Interviewer: The target is an HTH merR-type domain-containing protein from Pseudomonadota, possibly a single domain of it.

Target sequence: MFSIGELAKQVEIKITTIRYYEQIGLIKEPMRSLGNQRRYNEAHIKQLRFAKHARELGFTLEAISSLMEMEATAKNDCGKIDQIAKQHLQHVKDKIVLLIKLQTELERMVSGCDNKCYVIESLSDHHLCTTEHKLTVLEDSKAR

Starting binder: SPPRELDDAMNPVLDPLFREMFGKINAAKAAGDKAEEKRLFAEFQRRAAEMDDLYDRILAELLQ

In silico complex, binder last:
């Protein structure tokens, strides 16, 4: 049996995240010690590792909860699984497009900054290299 | 273990704070007030990060 801090260290998830997952029902309720402290077991480790890996892949908590319920009950809801997968695939495709745009801008900065920095150093305006490189990455705040 | 000892010392302070924050979030959800729910969840995330940072700093001192 693990305390919340021992569990957090083992799965590398912050304590407040584990508490939030408990609150929303993503992981099962822990047992309590005589001192009313939460105690966790291997089943909680498995649930948290699944949730962590799925979050790293970009799944929403709602999608993770649905996938965990289907696995636990062995119910095969092919229509719902397909819908979850299609939505996530589209999200991944959108991210790939944004990353390609970022790659293009970084390639420009590497090329242009080196040349401009050398020329400008002899003529004294380092500013232009920096200003040109800031431009486009910031406007993608709606990457949902 | 140092994480367990820290949990025992800090959870009596942290548990009421979590209960208060989620009580407010759940009340906003029950009222259908999505804007307030979103605002309260953002506040929860900010305060949770502060709590996690404090916990991690104390734990690091206990483990050295």
């Amino acid at each position: 049996m693990f305390s919340i801090g021992e569990l957090a260290k083992q799965v590398e998830i912050k304590i407040t995240t584990i508490r939030y997952y408990e609150q929303i029902g993503l992981i099962k309720e822990p047992m309590r010690s005589l001192g009313n402290q939460r105690r966790y077991n291997e089943a909680h480790i498995k649930q948290l590792r699944f949730a962590k890996h799925a979050r790293e892949l970009g799944f929403t908590l709602e999608a993770i909860s649905s996938l965990m319920e289907m696995e636990a009950t062995a119910k095969n809801d092919c229509g719902k699984i397909d819908q979850i997968a299609k939505q996530h695939l589209q999200h991944v495709k959108d991210k790939i497009v944004l990353l390609i745009k970022l790659q293009t801008e970084l390639e420009r900065m590497v090329s242009g900054c080196d040349n401009k920095c050398y020329v400008i150093e002899s003529l004294s305006d380092h500013h232009l290299c920096t200003t040109e490189h800031k431009l486009t990455v910031l406007e993608d705040s709606k990457a949902r | 273990s140092p994480p367990r000892e820290l949990d025992d010392a800090m959870n009596p302070v942290l548990d009421p704070l979590f209960r208060e924050m989620f009580g407010k979030i759940n009340a906003a959800k029950a009222a259908g007030d999505k804007a307030e729910e979103k605002r309260l969840f953002a506040e929860f995330q900010r305060r949770a990060a502060e709590m996690d940072d404090l916990y991690d700093r104390i734990l690091a001192e206990l483990l050295q």

Designer: Every structure and every effect on binding here is a computed prediction, not a measurement.

Interviewer: Does changing the binder with P3K push affinity up or down?

Designer: Far down, by prediction. The binder's Pro3 sits in the opening loop against target Gly5 and Glu6, and with lysine there is no reliable pose. A flexible, positive side chain may suit that spot poorly, with target Lys9 nearby. The starting binder remains our baseline.

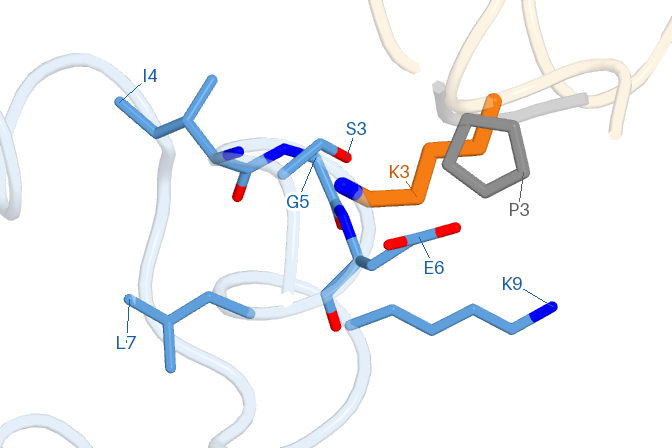
P3K overlaid on the earlier pose near target Gly5, Glu6 and Lys9, with the old side chain gray, the new one orange and target residues blue. Here and below, any dashes link polar atoms that lie close in one sampled model; the text follows the consensus of the predictions, so the two can differ.

Interviewer: How would you classify D52N: enhancing, neutral or detrimental?

Designer: Strongly detrimental to predicted affinity. Asp52, in the binder's second helix, rests against target Lys14 and Thr16 and hydrogen bonds to Thr16's backbone and side chain. The asparagine design cannot be placed with confidence. Since the shape is similar, I suspect the negative charge and hydrogen-bond acceptors matter.

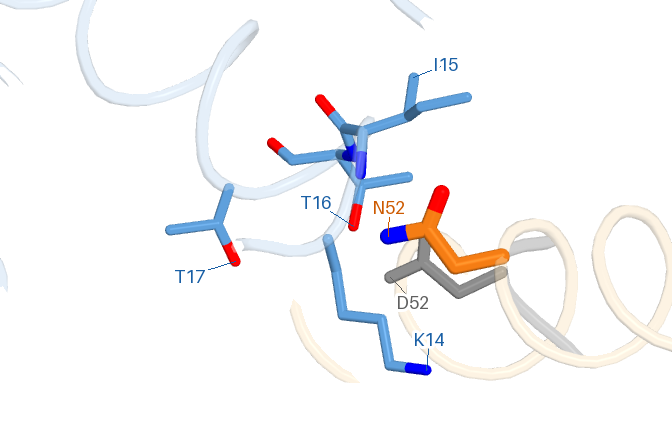
D52N on the earlier pose, beside target Lys14 and Thr16.

Interviewer: Do R4M and N11S together strengthen the binder's hold?

Designer: No, modelled binding gets much weaker. In the binder's first helix, Arg4 forms a salt bridge with target Glu6 and hydrogen bonds to target Met1's backbone, while Asn11 hydrogen bonds to target Gln37. No dependable pose remains. Either the lost charge or serine's shorter reach could be responsible.

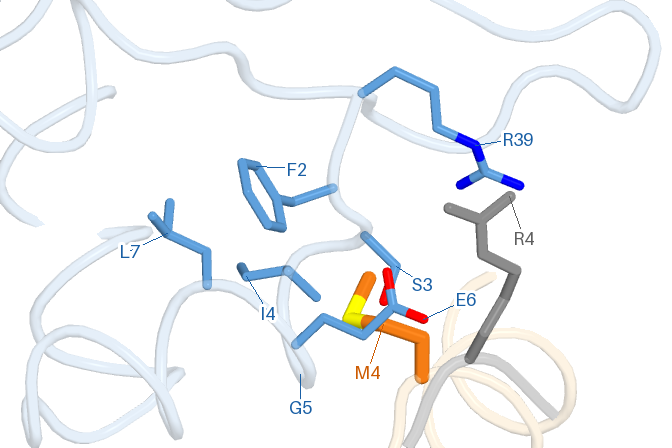
R4M on the earlier pose, near target Ser3, Glu6 and Arg39.

Interviewer: Which way does A48S move affinity?

Designer: Up, in the prediction, so this becomes the baseline. Both alanine and serine lie against target Thr16 from the second helix. Elsewhere, binder Phe18 gains contact with target Tyr20, and binder Met51 with target Thr16. Serine shows no new hydrogen bond to the target, so the benefit may come from subtly closer seating.

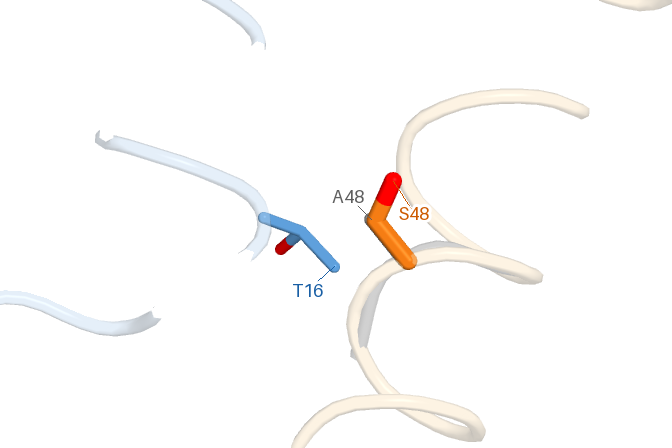
A48S beside target Thr16.

Interviewer: Is S1N enhancing, neutral or detrimental?

Designer: Detrimental, as computed, so serine stays. Either residue at the binder's tip hydrogen bonds to target Glu6. Binder Pro3 loses its contact with target Gly5, while binder Asp8 gains one with target Gln37. That exchange doesn't clearly explain the decline.

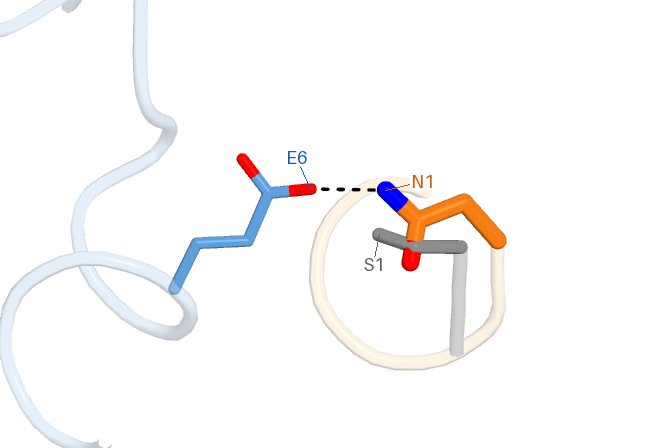
S1N beside target Glu6.

Interviewer: Does Q45K tighten the hold on the target?

Designer: No, binding is predicted to weaken. Gln45, in the binder's second helix, only grazes target Lys142, and lysine finds no lasting partner. Repulsion from target Lys142 and Arg144 is plausible, though the contact evidence is thin.

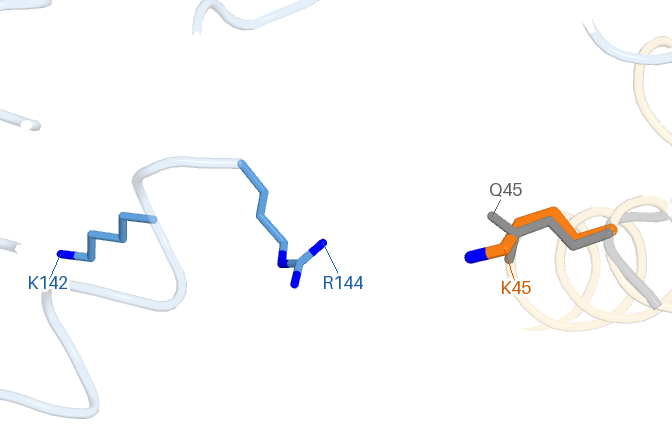
Q45K near target Lys142 and Arg144.

Interviewer: I'd welcome your opinion on whether Y55F sends affinity up or down.

Designer: Sharply down, the prediction says. The binder's Tyr55 leans on target Ile15 from the second helix, and phenylalanine yields no trustworthy pose. Only a hydroxyl is removed, and it has no apparent hydrogen bond to the target, so the contacts leave this large effect unexplained.

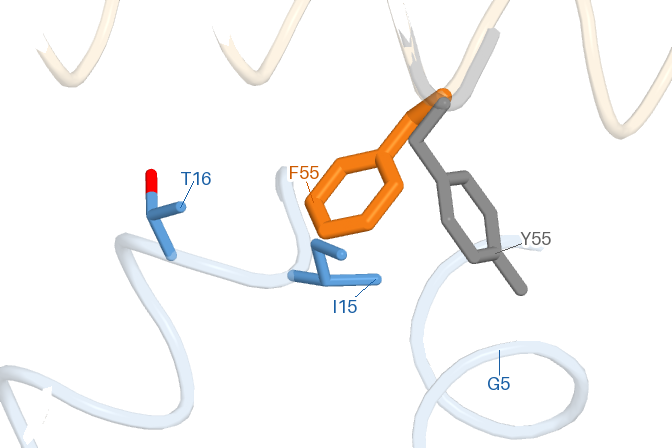
Y55F on the earlier pose, near target Gly5, Ile15 and Thr16.

Interviewer: How do you classify D15E combined with L63E?

Designer: Enhancing, by prediction, and both join A48S in the baseline. In the first helix, binder Glu15 keeps aspartate's salt bridges to target Arg19 and Arg38. At the end of the second, binder Leu63 hardly reaches target Lys9, whereas glutamate forms a salt bridge with it. Binder Asp8 and Asn11 also settle against target Gln37, while the contacts gained with A48S disappear. The new charge pair may help, but this design cannot separate the changes.

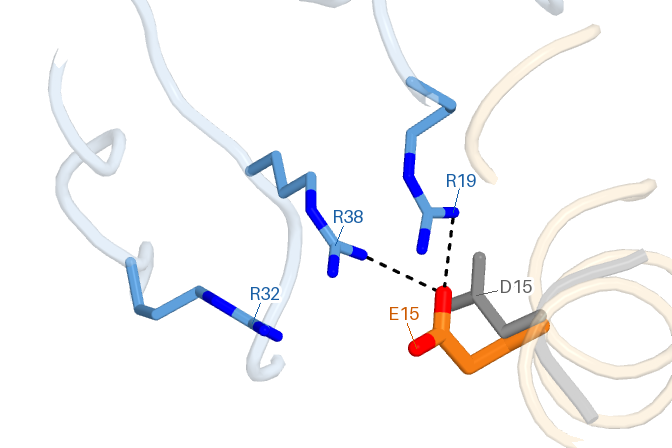
D15E with target Arg19, Arg32 and Arg38.

Interviewer: Does D52T strengthen binding?

Designer: No, expected binding is far weaker, with no credible pose. Threonine can hydrogen bond, but it is neutral and branches close to the backbone. It probably cannot reproduce the way binder Asp52 engages target Thr16 beside the positive Lys14.

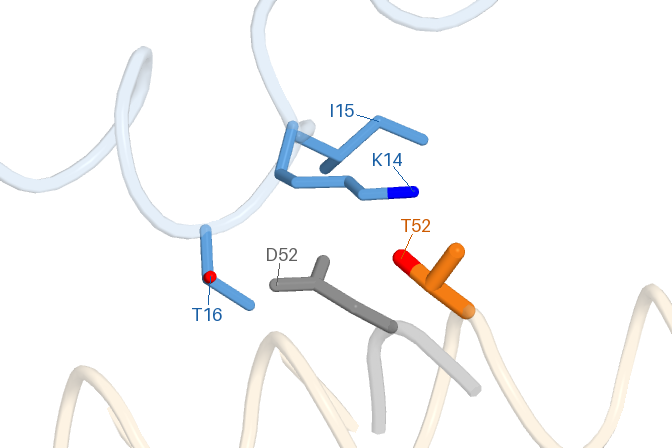
D52T on the earlier pose, with target Lys14, Ile15 and Thr16.

Interviewer: Does P12Q raise or lower affinity?

Designer: It raises predicted affinity and enters the baseline. Binder Pro12 has no stable target contact, and glutamine only brushes target Gln37. However, binder Asp7, Met10 and Asn11 gain packing against target Gly5, Ile15 and Ile4, respectively, while binder Ser1 and Pro3 let go. Proline lacks the backbone hydrogen that helices use for bonding, so replacing it may let the first helix sit better.

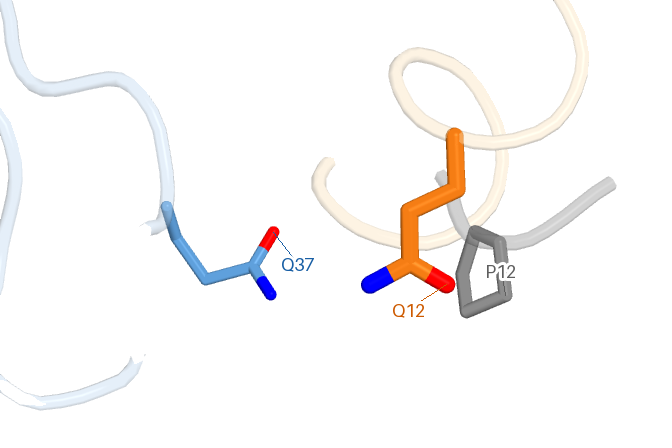
P12Q near target Gln37.

Interviewer: Would you call F44Q enhancing, neutral or detrimental?

Designer: Severely detrimental in the modelling. Phe44, in the binder's second helix, presses against target Tyr20. Glutamine makes no persistent contact, and the binder shifts position. A polar amide seems a poor substitute for a broad, nonpolar ring against that tyrosine.

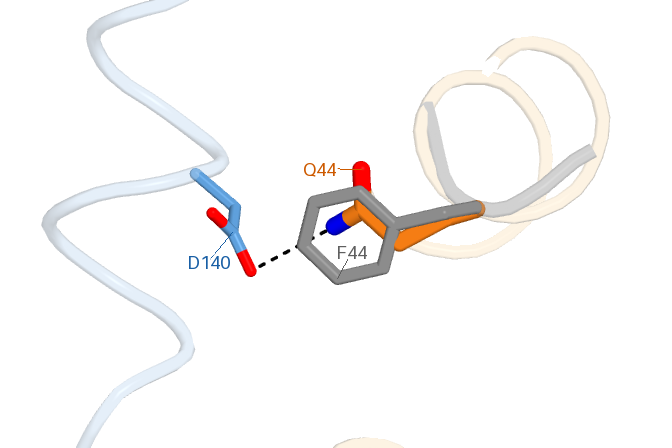
F44Q near target Asp140, with the old binder overlaid on the new pose.

Interviewer: Does M10F give the binder a firmer grip?

Designer: No, predicted binding stays roughly where it is. Methionine and phenylalanine both meet target Ile15 from the first helix, suggesting that either hydrophobic side chain can cover it. The baseline keeps Met10.

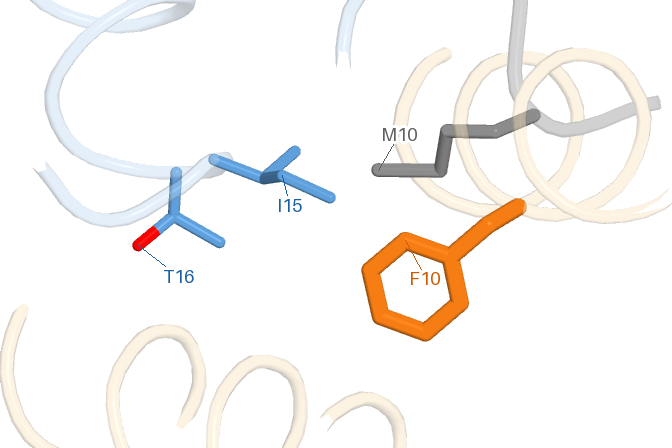
M10F beside target Ile15 and Thr16.

Interviewer: Does going back with E15D push affinity up or down?

Designer: Neither direction, it seems from the prediction, and binder Glu15 stays. Both acids pair with target Arg19 and Arg38, so charge appears more important than length. That points toward L63E as the source of the earlier joint gain, though the baseline has since acquired P12Q.

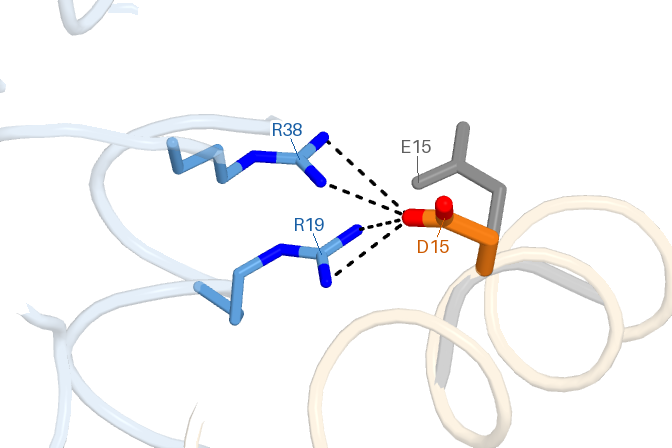
E15D with target Arg19 and Arg38.

Interviewer: How would you classify the effect of D52S?

Designer: Highly detrimental to computed affinity. Serine gives no convincing pose, where binder Asp52 holds target Thr16 by backbone and side chain. Asparagine, threonine and serine are all polar but uncharged, which supports the inference that this site needs the carboxylate.

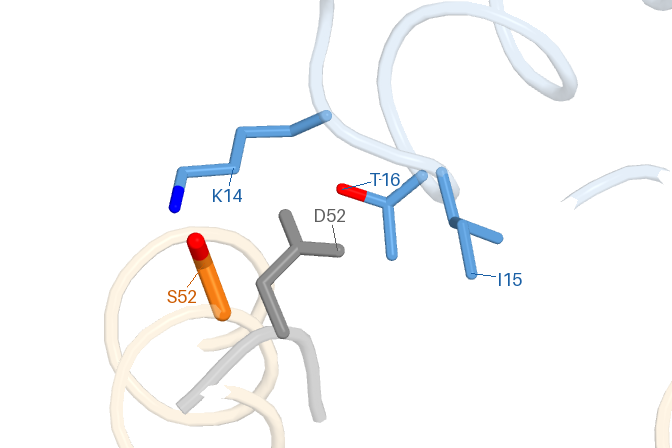
D52S on the earlier pose, with target Lys14, Ile15 and Thr16.

Interviewer: Do D7N and L14M together strengthen the interaction?

Designer: No, it is predicted to be much weaker. In the first helix, binder Asp7 hydrogen bonds to target Ser3 and the backbone of Gly5, while binder Leu14 nestles against target Thr16 and Arg19. The new design's placement is uncertain. Altered hydrogen bonding or a poorer hydrophobic fit could explain it, and neither change can be singled out.

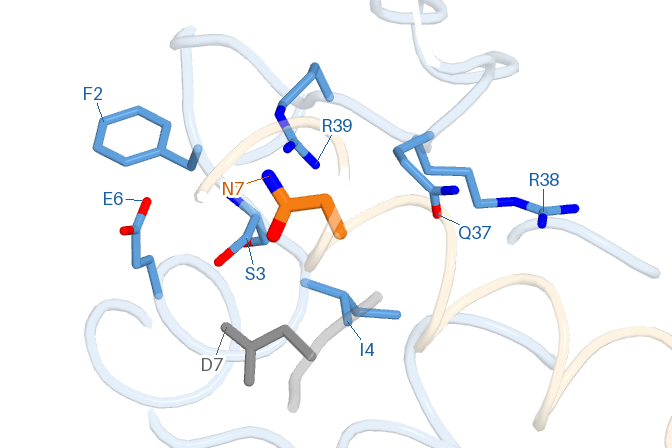
D7N on the earlier pose, near target Ser3, Ile4 and Arg39.

Interviewer: Is affinity higher or lower with L62M?

Designer: About level, as modelled, so leucine stays. Neither side chain at this position late in the second helix keeps contact with the target, which fits a mild hydrophobic swap having little effect.

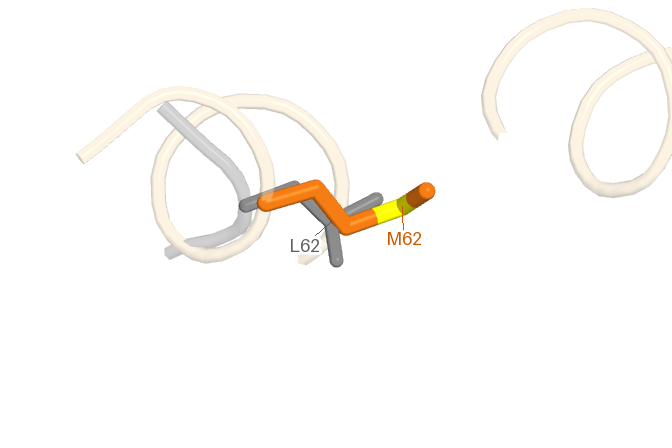
L62M, with no target residue close enough to draw.

Interviewer: Is P3I with P16E enhancing, neutral or detrimental?

Designer: Neutral, by prediction, and neither is kept. These loop and first-helix positions have no sustained target contact before or after, though binder Arg4 loses its packing against target Ser3. Unlike in the starting design, binder Pro3 is already disengaged. That, or isoleucine's lack of charge, may explain the contrast with P3K.

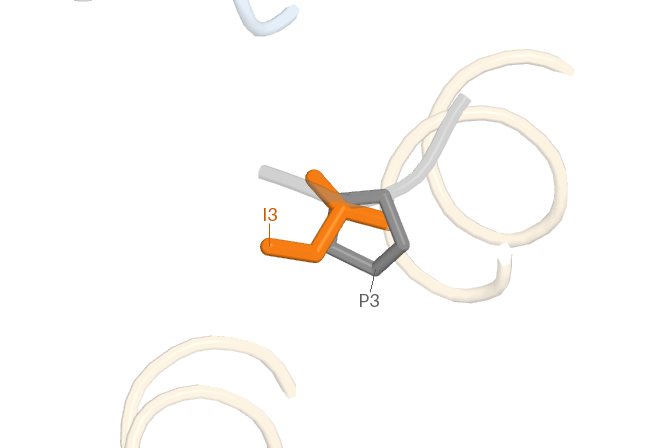
P3I, with no target residue within drawing range.

Interviewer: Does pairing E15D with A60E improve the hold?

Designer: No, computed binding is about the same, and the baseline stands. Binder Asp15 again preserves the salt bridges to target Arg19 and Arg38. Position 60, in the binder's second helix, has no regular target partner as alanine or glutamate.

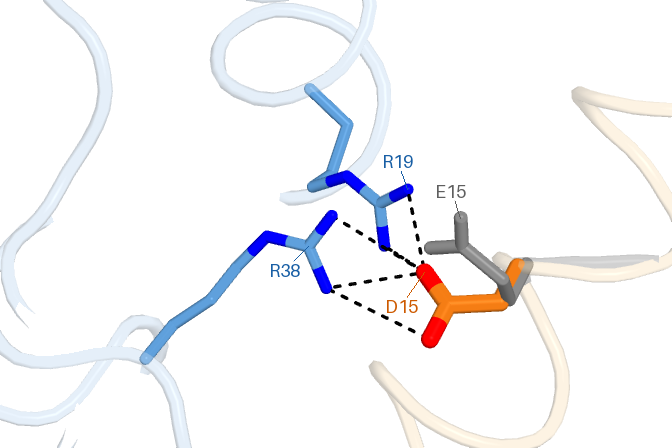
E15D beside target Arg19 and Arg38.

Interviewer: And does A60E alone move affinity up or down?

Designer: Neither way, according to the prediction, so alanine stays. The added acid finds nothing on the target to hold. This also suggests that the paired design isn't hiding a gain cancelled by a loss.

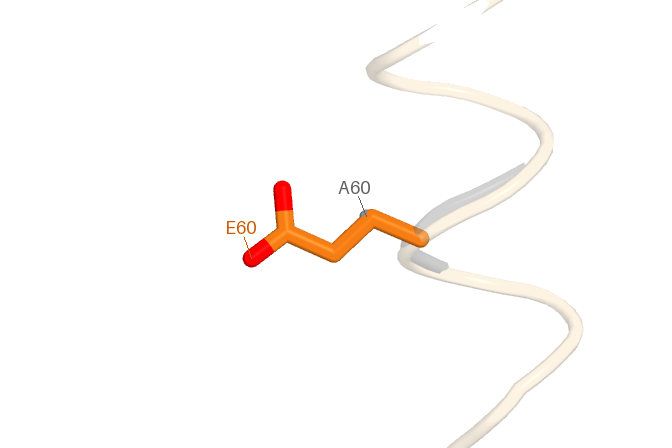
A60E, with no target residue near enough to show.

Interviewer: Which design comes out best overall?

Designer: The one carrying P12Q, D15E, A48S and L63E. It is predicted to bind far better than the start, with a confidently modelled interface.

Final binder: SPPRELDDAMNQVLEPLFREMFGKINAAKAAGDKAEEKRLFAEFQRRSAEMDDLYDRILAELEQ

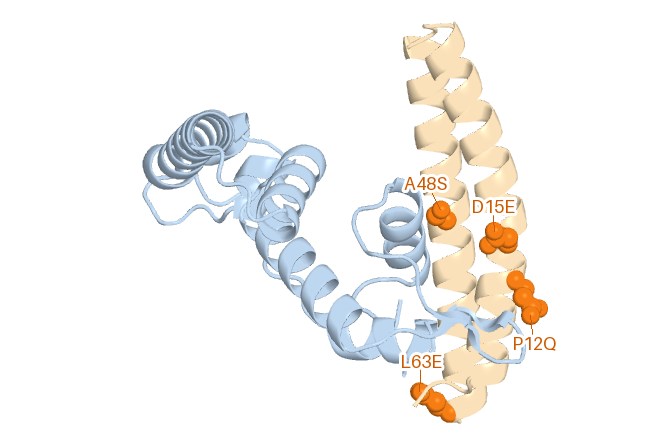
The whole final complex, with the target pale blue, the binder pale orange and side chains that differ from the start as orange spheres.

Interviewer: What does this target want from a binder?

Designer: The predictions favor well-placed acids alongside hydrophobic packing. The clearest case is binder Asp52 at target Thr16. Binder position 15 takes either acid opposite target Arg19 and Arg38. Binder Asp8 and Asp56 pair with target Arg39 and Lys14, respectively, though neither is varied. Binder Glu63 may help, but its bridge to target Lys9 isn't among the final contacts.

Target Tyr20 is surrounded by binder Phe18, Phe22, Phe41 and Phe44, with direct support for keeping the ring at 44. At target Ile15, the predictions favor tyrosine at binder position 55 and accept methionine or phenylalanine at 10. They also prefer serine to alanine at binder position 48, and glutamine to proline at 12. Binder Arg4, Asp7, Asn11 and Leu14 look worth preserving, although that evidence comes from paired changes.

On the binder, the predictions argue against neutralizing Asp52, making position 44 polar, removing Tyr55's hydroxyl, or placing lysine at 3 or 45 or asparagine at 1. Positions 16, 60 and 62, which don't engage the target, appear to leave more room for variation.